Designing a nanobody against a bacterial toxin

The site on this bacterial toxin poses a problem of mixed chemistry. Its helices and strands expose aromatic and aliphatic side chains beside charged ones, so a binder must cover nonpolar surface without stranding charges away from water. All structures and binding outcomes here come from computational prediction, and none has been measured.

Target sequence: MAKVIFRQEAINDLNDIWTYTYEKWSEKQADTYYATIKITCSGIGENPTIGKEYHGINRKLLGLTSGKHIIFYQQISNERIEIVRILHERMDLENQITY

Starting nanobody sequence: EVQLVESGGGVVQPGRSLRLSCAASGFTLSSYLMSWVRQAPGKGLEWIGDILSNGNTVYNPSLKSLVTISRDDSTNTLYLQMNSLRAEDTAIYYCAKWGTRDGEPDDLWGKGTLVTVSS

Folding the sequences together gives this model.
Amino acid sequence: MAKVIFRQEAINDLNDIWTYTYEKWSEKQADTYYATIKITCSGIGENPTIGKEYHGINRKLLGLTSGKHIIFYQQISNERIEIVRILHERMDLENQITY
Amino acid sequence: EVQLVESGGGVVQPGRSLRLSCAASGFTLSSYLMSWVRQAPGKGLEWIGDILSNGNTVYNPSLKSLVTISRDDSTNTLYLQMNSLRAEDTAIYYCAKWGTRDGEPDDLWGKGTLVTVSS
């Protein structure tokens, strides 16, 4: 079981997702969507190979869909998974992820 | 220098309430995403909720009516209020700070505080 950590950019993504969802729909929708993403992130710690490979961006990068977003992560050690970004599925993914 | 210390755990009877504390030193709580997480005996980690740097709180839907997260910036302390405790709430409770600094992982976990709900 791997410990899930968040890169600062991914934390910023979570804040932005909450804010956008709140502004477009409601606080209830924002809370629900945020919680779904967080629970999905926790699940990656239990099964780190669950995501789809994104070799065109980074050899070690995996992505797991949650709603309209993709949770990008990589295993940085045997016991640590880093959430790198949480990006909308329609974004230009190659230009949004920093190595 | 930088640490999180949970406290307030112990043995409590079912139906009672309990407030856990997480004292932070070496950094300002309100600058980071903070979480409460628990681990029941023989189980995996269960996310309880987050408090964002702007003060908004978001909870695991299964726990939302039973818990409240708050933060006191003057004492640099994070709290978890738990109500109507049940036997299944027996767990080690952790607070966690999230983020990276200069490309390095900067996550921090406390050692946890044990809550036992038992008659």

Residues are numbered sequentially along each chain, not by an antibody scheme. At the start, the binder's CDR2 loop and nearby framework lie against the target's helices, while CDR3 runs beside its N-terminal strand. Each mutant carries one change to the best design so far and is compared with that design.

1. L33F, in CDR1, underperforms in silico. The binder's Leu33 rests against target Ile11, whereas the phenylalanine mutant cannot be placed reliably on the toxin. The rigid ring may need more room than this spot offers, and leucine stays.

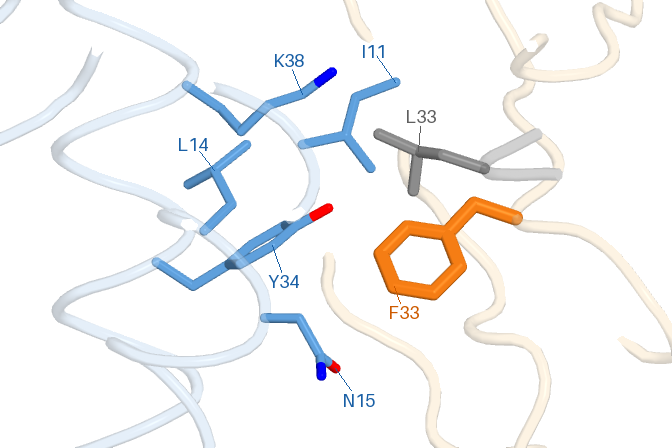
L33F near target Ile11, Tyr34 and Lys38, with the old side chain in gray, the new one in orange and target residues in blue. Only one of the repeated predictions is pictured each time, with dashes for its possible hydrogen bonds; the text goes by what most predictions agree on, which may be fewer bonds.

2. N56F, in CDR2, makes the nanobody far more likely to bind, by the model. Asparagine touches only target Trp18, while phenylalanine reaches Tyr22 and Glu27 as well, and a nonpolar ring probably suits this largely aromatic patch better than a small amide. Elsewhere, binder Pro61 meets target Ile39 and the backbone of binder Thr100 hydrogen-bonds to target Gln8, although binder Trp98 leaves target Ile5. The change is carried forward.

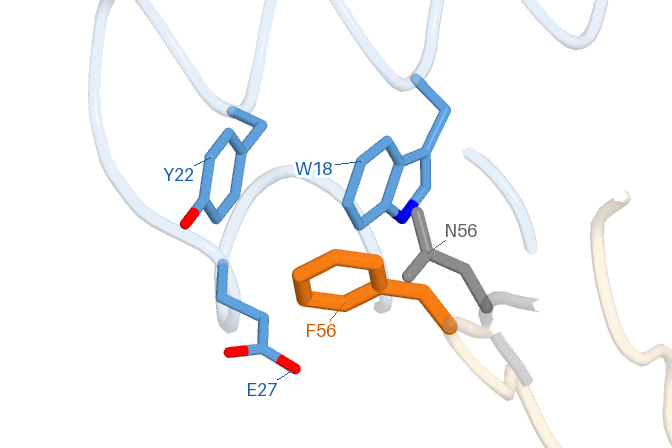
N56F with target Trp18, Tyr22 and Glu27.

3. Y59Q is computed to be unfavorable. Both side chains merely graze target Ala35, but binder Val58 loses its contact with that residue, and the new contacts of binder Pro61 and Thr100 disappear. The effect seems indirect, and tyrosine is retained.

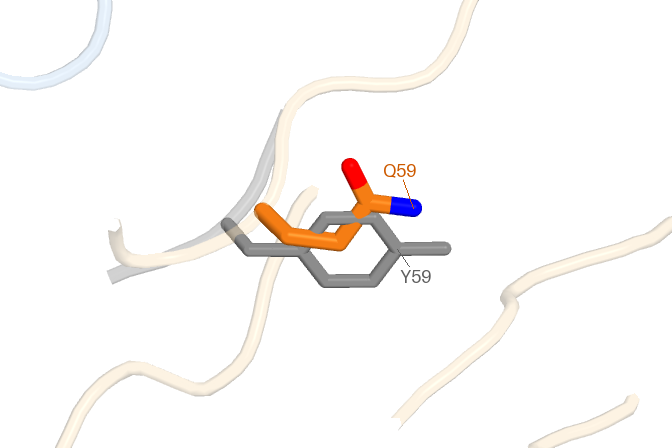
Y59Q, with no target residue close enough to draw.

4. F56W is far inferior by the score. Tryptophan still lies against target Trp18 and Tyr22 but misses Glu27. Binder Trp47 trades target Ile39 for Tyr34, and binder Val58 and Pro61 also lose packing, while binder Lys64 gains a salt bridge to target Asp31. The larger ring may shift the nanobody along the helices, and Phe56 stays.

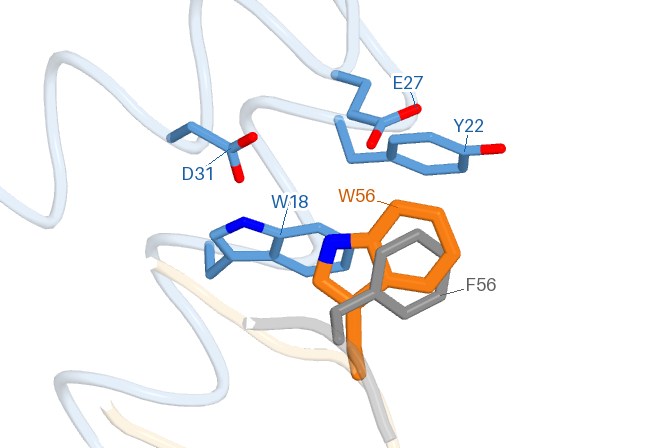
F56W with target Trp18, Tyr22, Glu27 and Asp31.

5. D106W, in CDR3, gives a mutant that is less likely to bind, by the model. Neither residue holds a steady contact with the toxin in this design, so the contacts do not explain the result. The change is dropped.

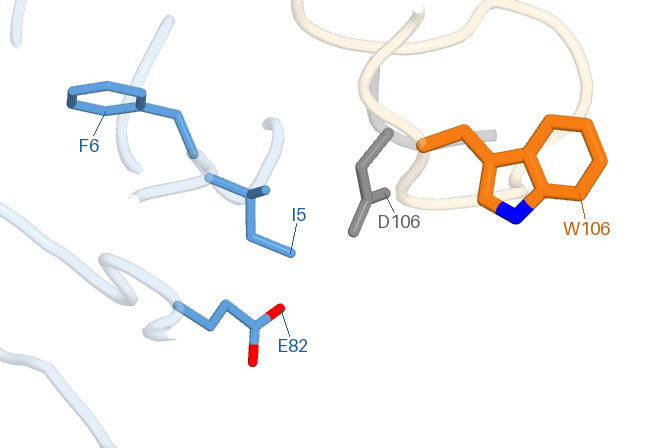
D106W near target Ile5, Phe6 and Glu82.

6. D50Q underperforms by a wide margin in silico. Binder Asp50 lies against target Tyr34, hydrogen-bonds to it and forms a salt bridge with target Lys38. With the longer, neutral glutamine, no dependable binding arrangement emerges. Losing the lysine's charged partner is a plausible cause, and aspartate is kept.

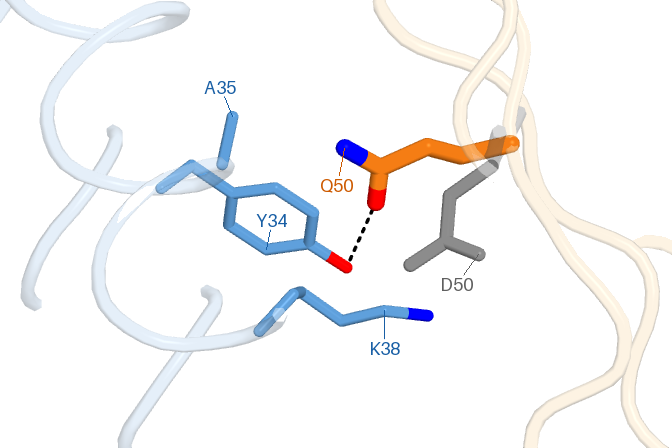
D50Q with target Tyr34, Ala35 and Lys38.

7. T57R is computed to be strongly unfavorable. Either residue only brushes target Asp31, yet binder Phe56 loses target Tyr22 and Glu27, and binder Val58 loses target Ala35. As with F56W, binder Trp47 gains target Tyr34 and binder Lys64 pairs with target Asp31, which suggests a similar shift of the interface. Threonine remains.

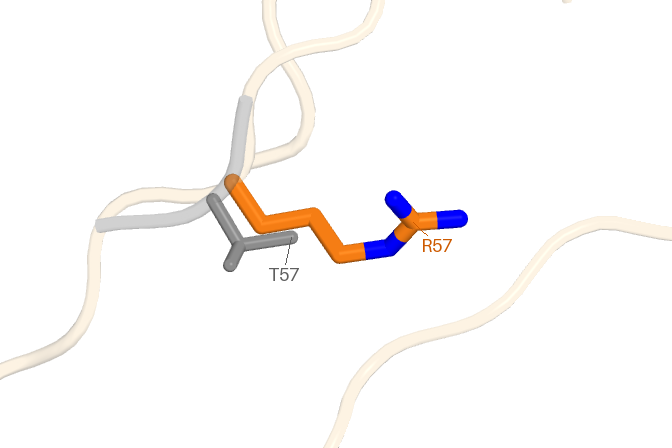
T57R, with no target residue within drawing range.

8. V58I is inferior by the score. Isoleucine keeps valine's contacts with target Asp31, Tyr34 and Ala35 and adds target Trp18. An added contact is therefore no guarantee of improvement; perhaps the extra carbon crowds an already filled space. Valine stays.

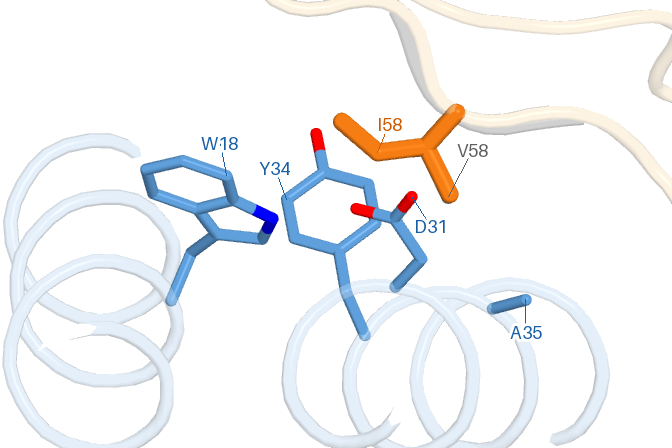
V58I with target Trp18, Asp31, Tyr34 and Ala35.

9. D50Y leaves the nanobody much less likely to bind, by the model. The aspartate that engages target Tyr34 and Lys38 is gone, and the mutant's placement is uncertain. Since an amide and an aromatic ring both fare poorly, this position probably needs a short, negative side chain. The change is discarded.

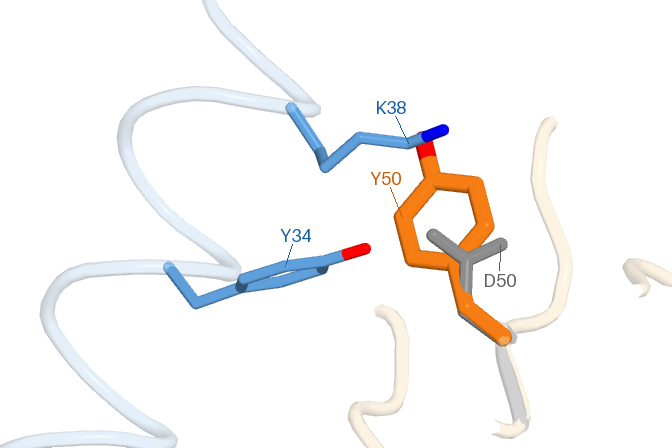
D50Y laid onto the earlier design's pose, beside target Tyr34 and Lys38.

10. W98L, in CDR3, outperforms the best design so far in silico. Tryptophan touches target Phe6 and Ile11, and leucine keeps only Ile11. However, binder Thr100 replaces its earlier hydrogen bond to target Gln8 with backbone-to-backbone bonds to target Phe6 and Gln8, and its side chain also bonds to the Phe6 backbone. The smaller residue appears to let the loop settle against the target's main chain, much as neighboring strands pair in a sheet. Leu98 is carried forward with Phe56.

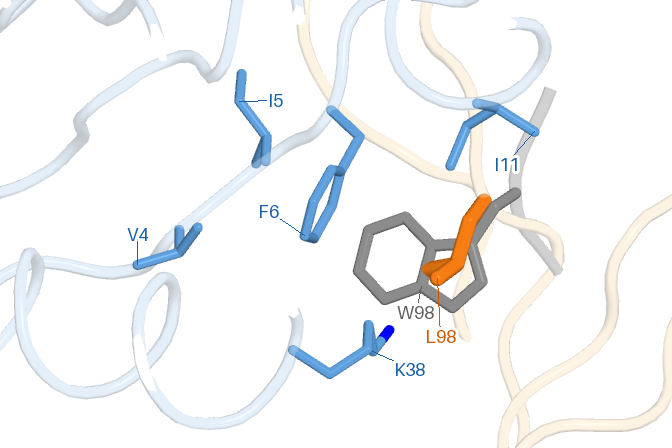
W98L with target Ile5, Phe6, Ile11 and Lys38.

11. D107P is computed to be unfavorable. Proline contacts target Ile5 just as aspartate does, so packing does not account for the difference. The lost charge or proline's restricted backbone could be responsible, and aspartate stays.

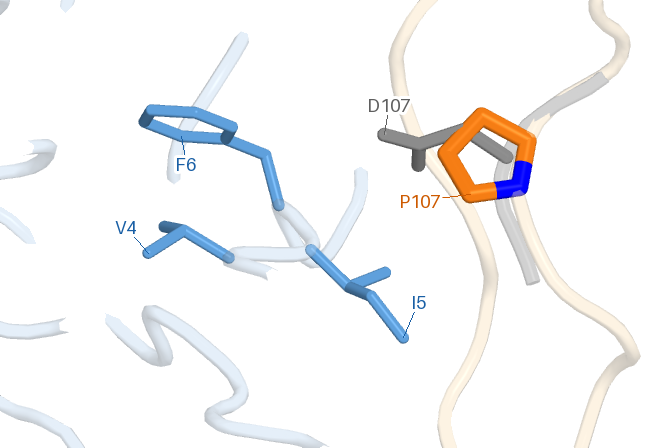
D107P with target Val4, Ile5 and Phe6.

12. L98D underperforms in silico. Aspartate keeps the contact with target Ile11 and adds a salt bridge to target Lys38, while binder Gly99 gains a backbone bond to target Phe6. Against this, binder Arg101 leaves target Gln8, and binder Asp106 loses the salt bridge it now makes with target Lys3. Removing water from a carboxylate beside isoleucine may cost more than the new bonds repay. Leucine is kept.

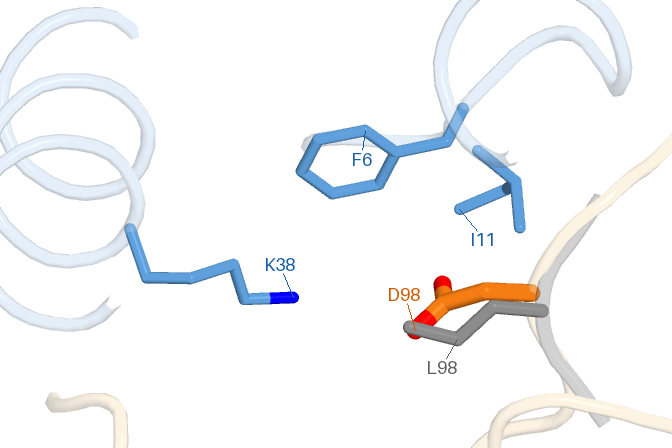
L98D with target Phe6, Ile11 and Lys38.

13. P105G is about level by the score. Proline's backbone hydrogen-bonds to target Arg80, whereas glycine only skims that residue and target Ile5. The bond seems to contribute little, and the change is not adopted.

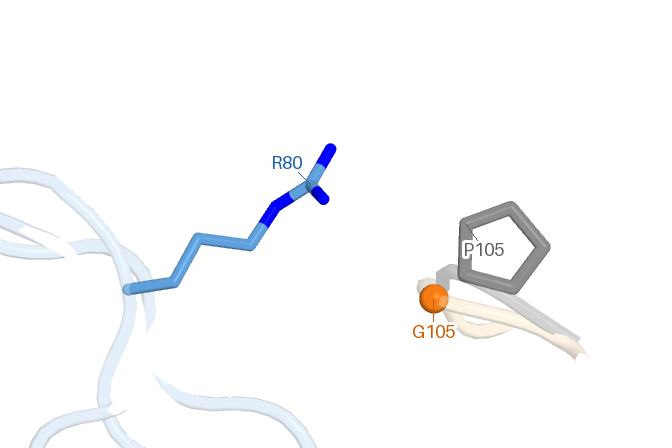
P105G with target Arg80.

14. Y59L is computed to be roughly neutral. Leucine, like tyrosine, makes only glancing contact with target Ala35. Together with Y59Q, this hints that hydrophobic character matters more than the ring, although the two mutants have different parents. Tyrosine stays.

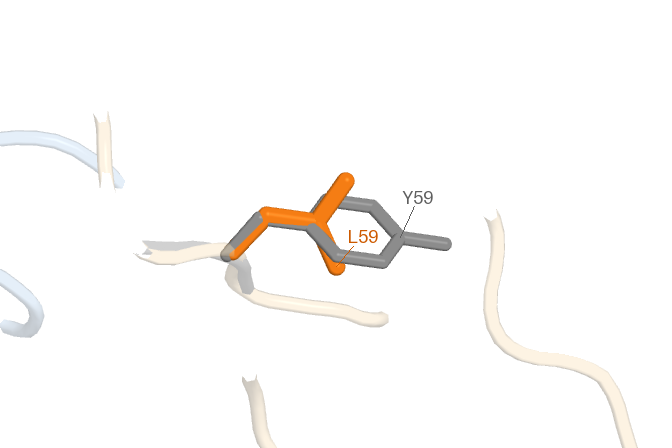
Y59L, with no target residue near enough to show.

15. D107R is far inferior by the score. Aspartate sits against target Ile5, but the arginine mutant has no reliably predicted position. Binder Asp107 pairs with target Lys3 in the starting design, so a long, positive side chain may be repelled here. The change is rejected.

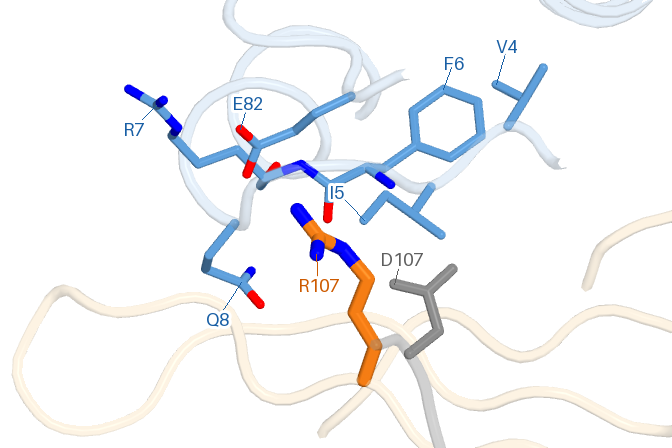
D107R laid onto the earlier design's pose, near target Ile5, Phe6, Arg7 and Glu82.

16. T57K is about as likely to bind as its parent, by the model. Lysine, like threonine, hardly reaches target Asp31, and binder Arg101 loses its contact with target Gln8. Positive charge alone is thus unlikely to explain T57R, which is also made from an earlier parent. Threonine is retained.

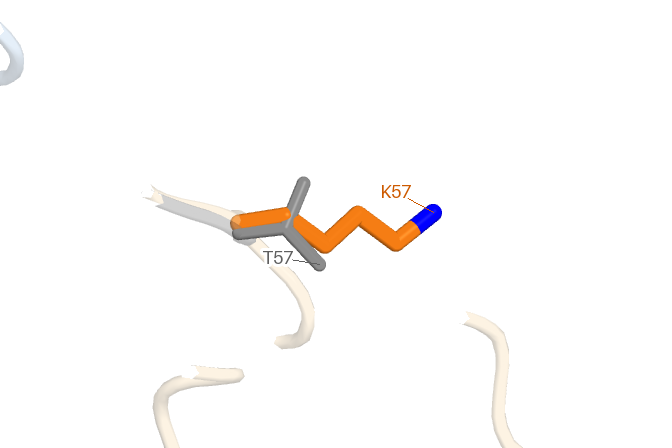
T57K, with no target residue close enough to draw.

17. N54H performs about the same in silico. Histidine lies against target Trp18, which asparagine only grazes. The fuller contact brings no clear benefit, and asparagine remains.

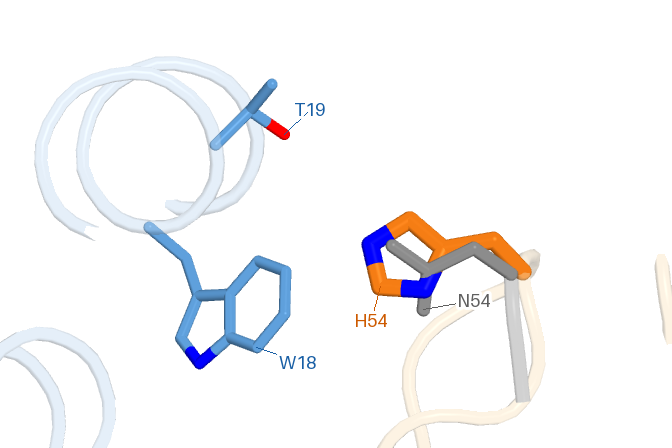
N54H with target Trp18 and Thr19.

18. L52F is computed to be unfavorable. Both side chains contact target Trp18 and Tyr34, while binder Arg101 loses target Gln8. That same loss is tolerated in T57K, so the ring's bulk or shape is the likelier cause. Leucine stays.

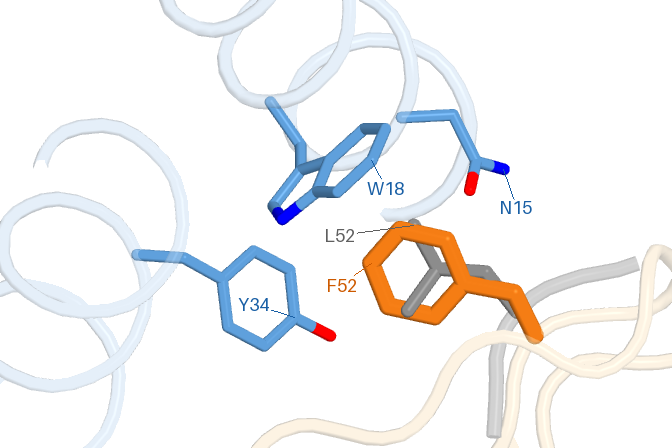
L52F with target Asn15, Trp18 and Tyr34.

The best design overall combines N56F and W98L. It far outperforms the starting nanobody in silico, and its interface is predicted with confidence.

Final sequence: EVQLVESGGGVVQPGRSLRLSCAASGFTLSSYLMSWVRQAPGKGLEWIGDILSNGFTVYNPSLKSLVTISRDDSTNTLYLQMNSLRAEDTAIYYCAKLGTRDGEPDDLWGKGTLVTVSS

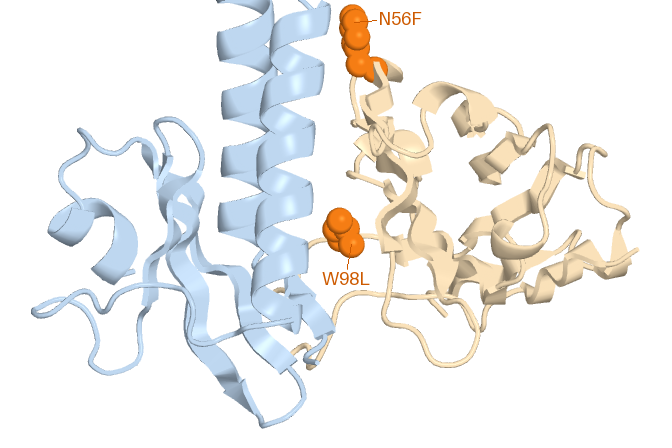
The final complex, with the target in pale blue, the binder in pale orange and the changed side chains, Phe56 and Leu98, as orange spheres.

On the target's helices, the predictions favor phenylalanine at binder position 56, against target Trp18, Tyr22 and Glu27, and aspartate at binder position 50, facing target Tyr34 and Lys38. Around these they favor modest aliphatic side chains, the binder's Leu33, Leu52 and Val58. Framework Trp47 and Pro61 cover target Ala35 and Ile39, although neither is varied here.

Along the target's N-terminal strand, the predictions favor leucine at binder position 98, against target Ile11, with binder Thr100 bonded to the target's backbone. They also favor keeping the binder's acidic Asp106 and Asp107 near target Lys3 and Ile5.

The binder changes to avoid, by the model, are extra bulk at 33, 52 and 58, tryptophan at 56, aspartate at 98, glutamine at 59, arginine at 57 or 107, and loss of the charge at 50. Overall, well-fitted side chains and backbone pairing appear to matter more than simply touching more of the toxin.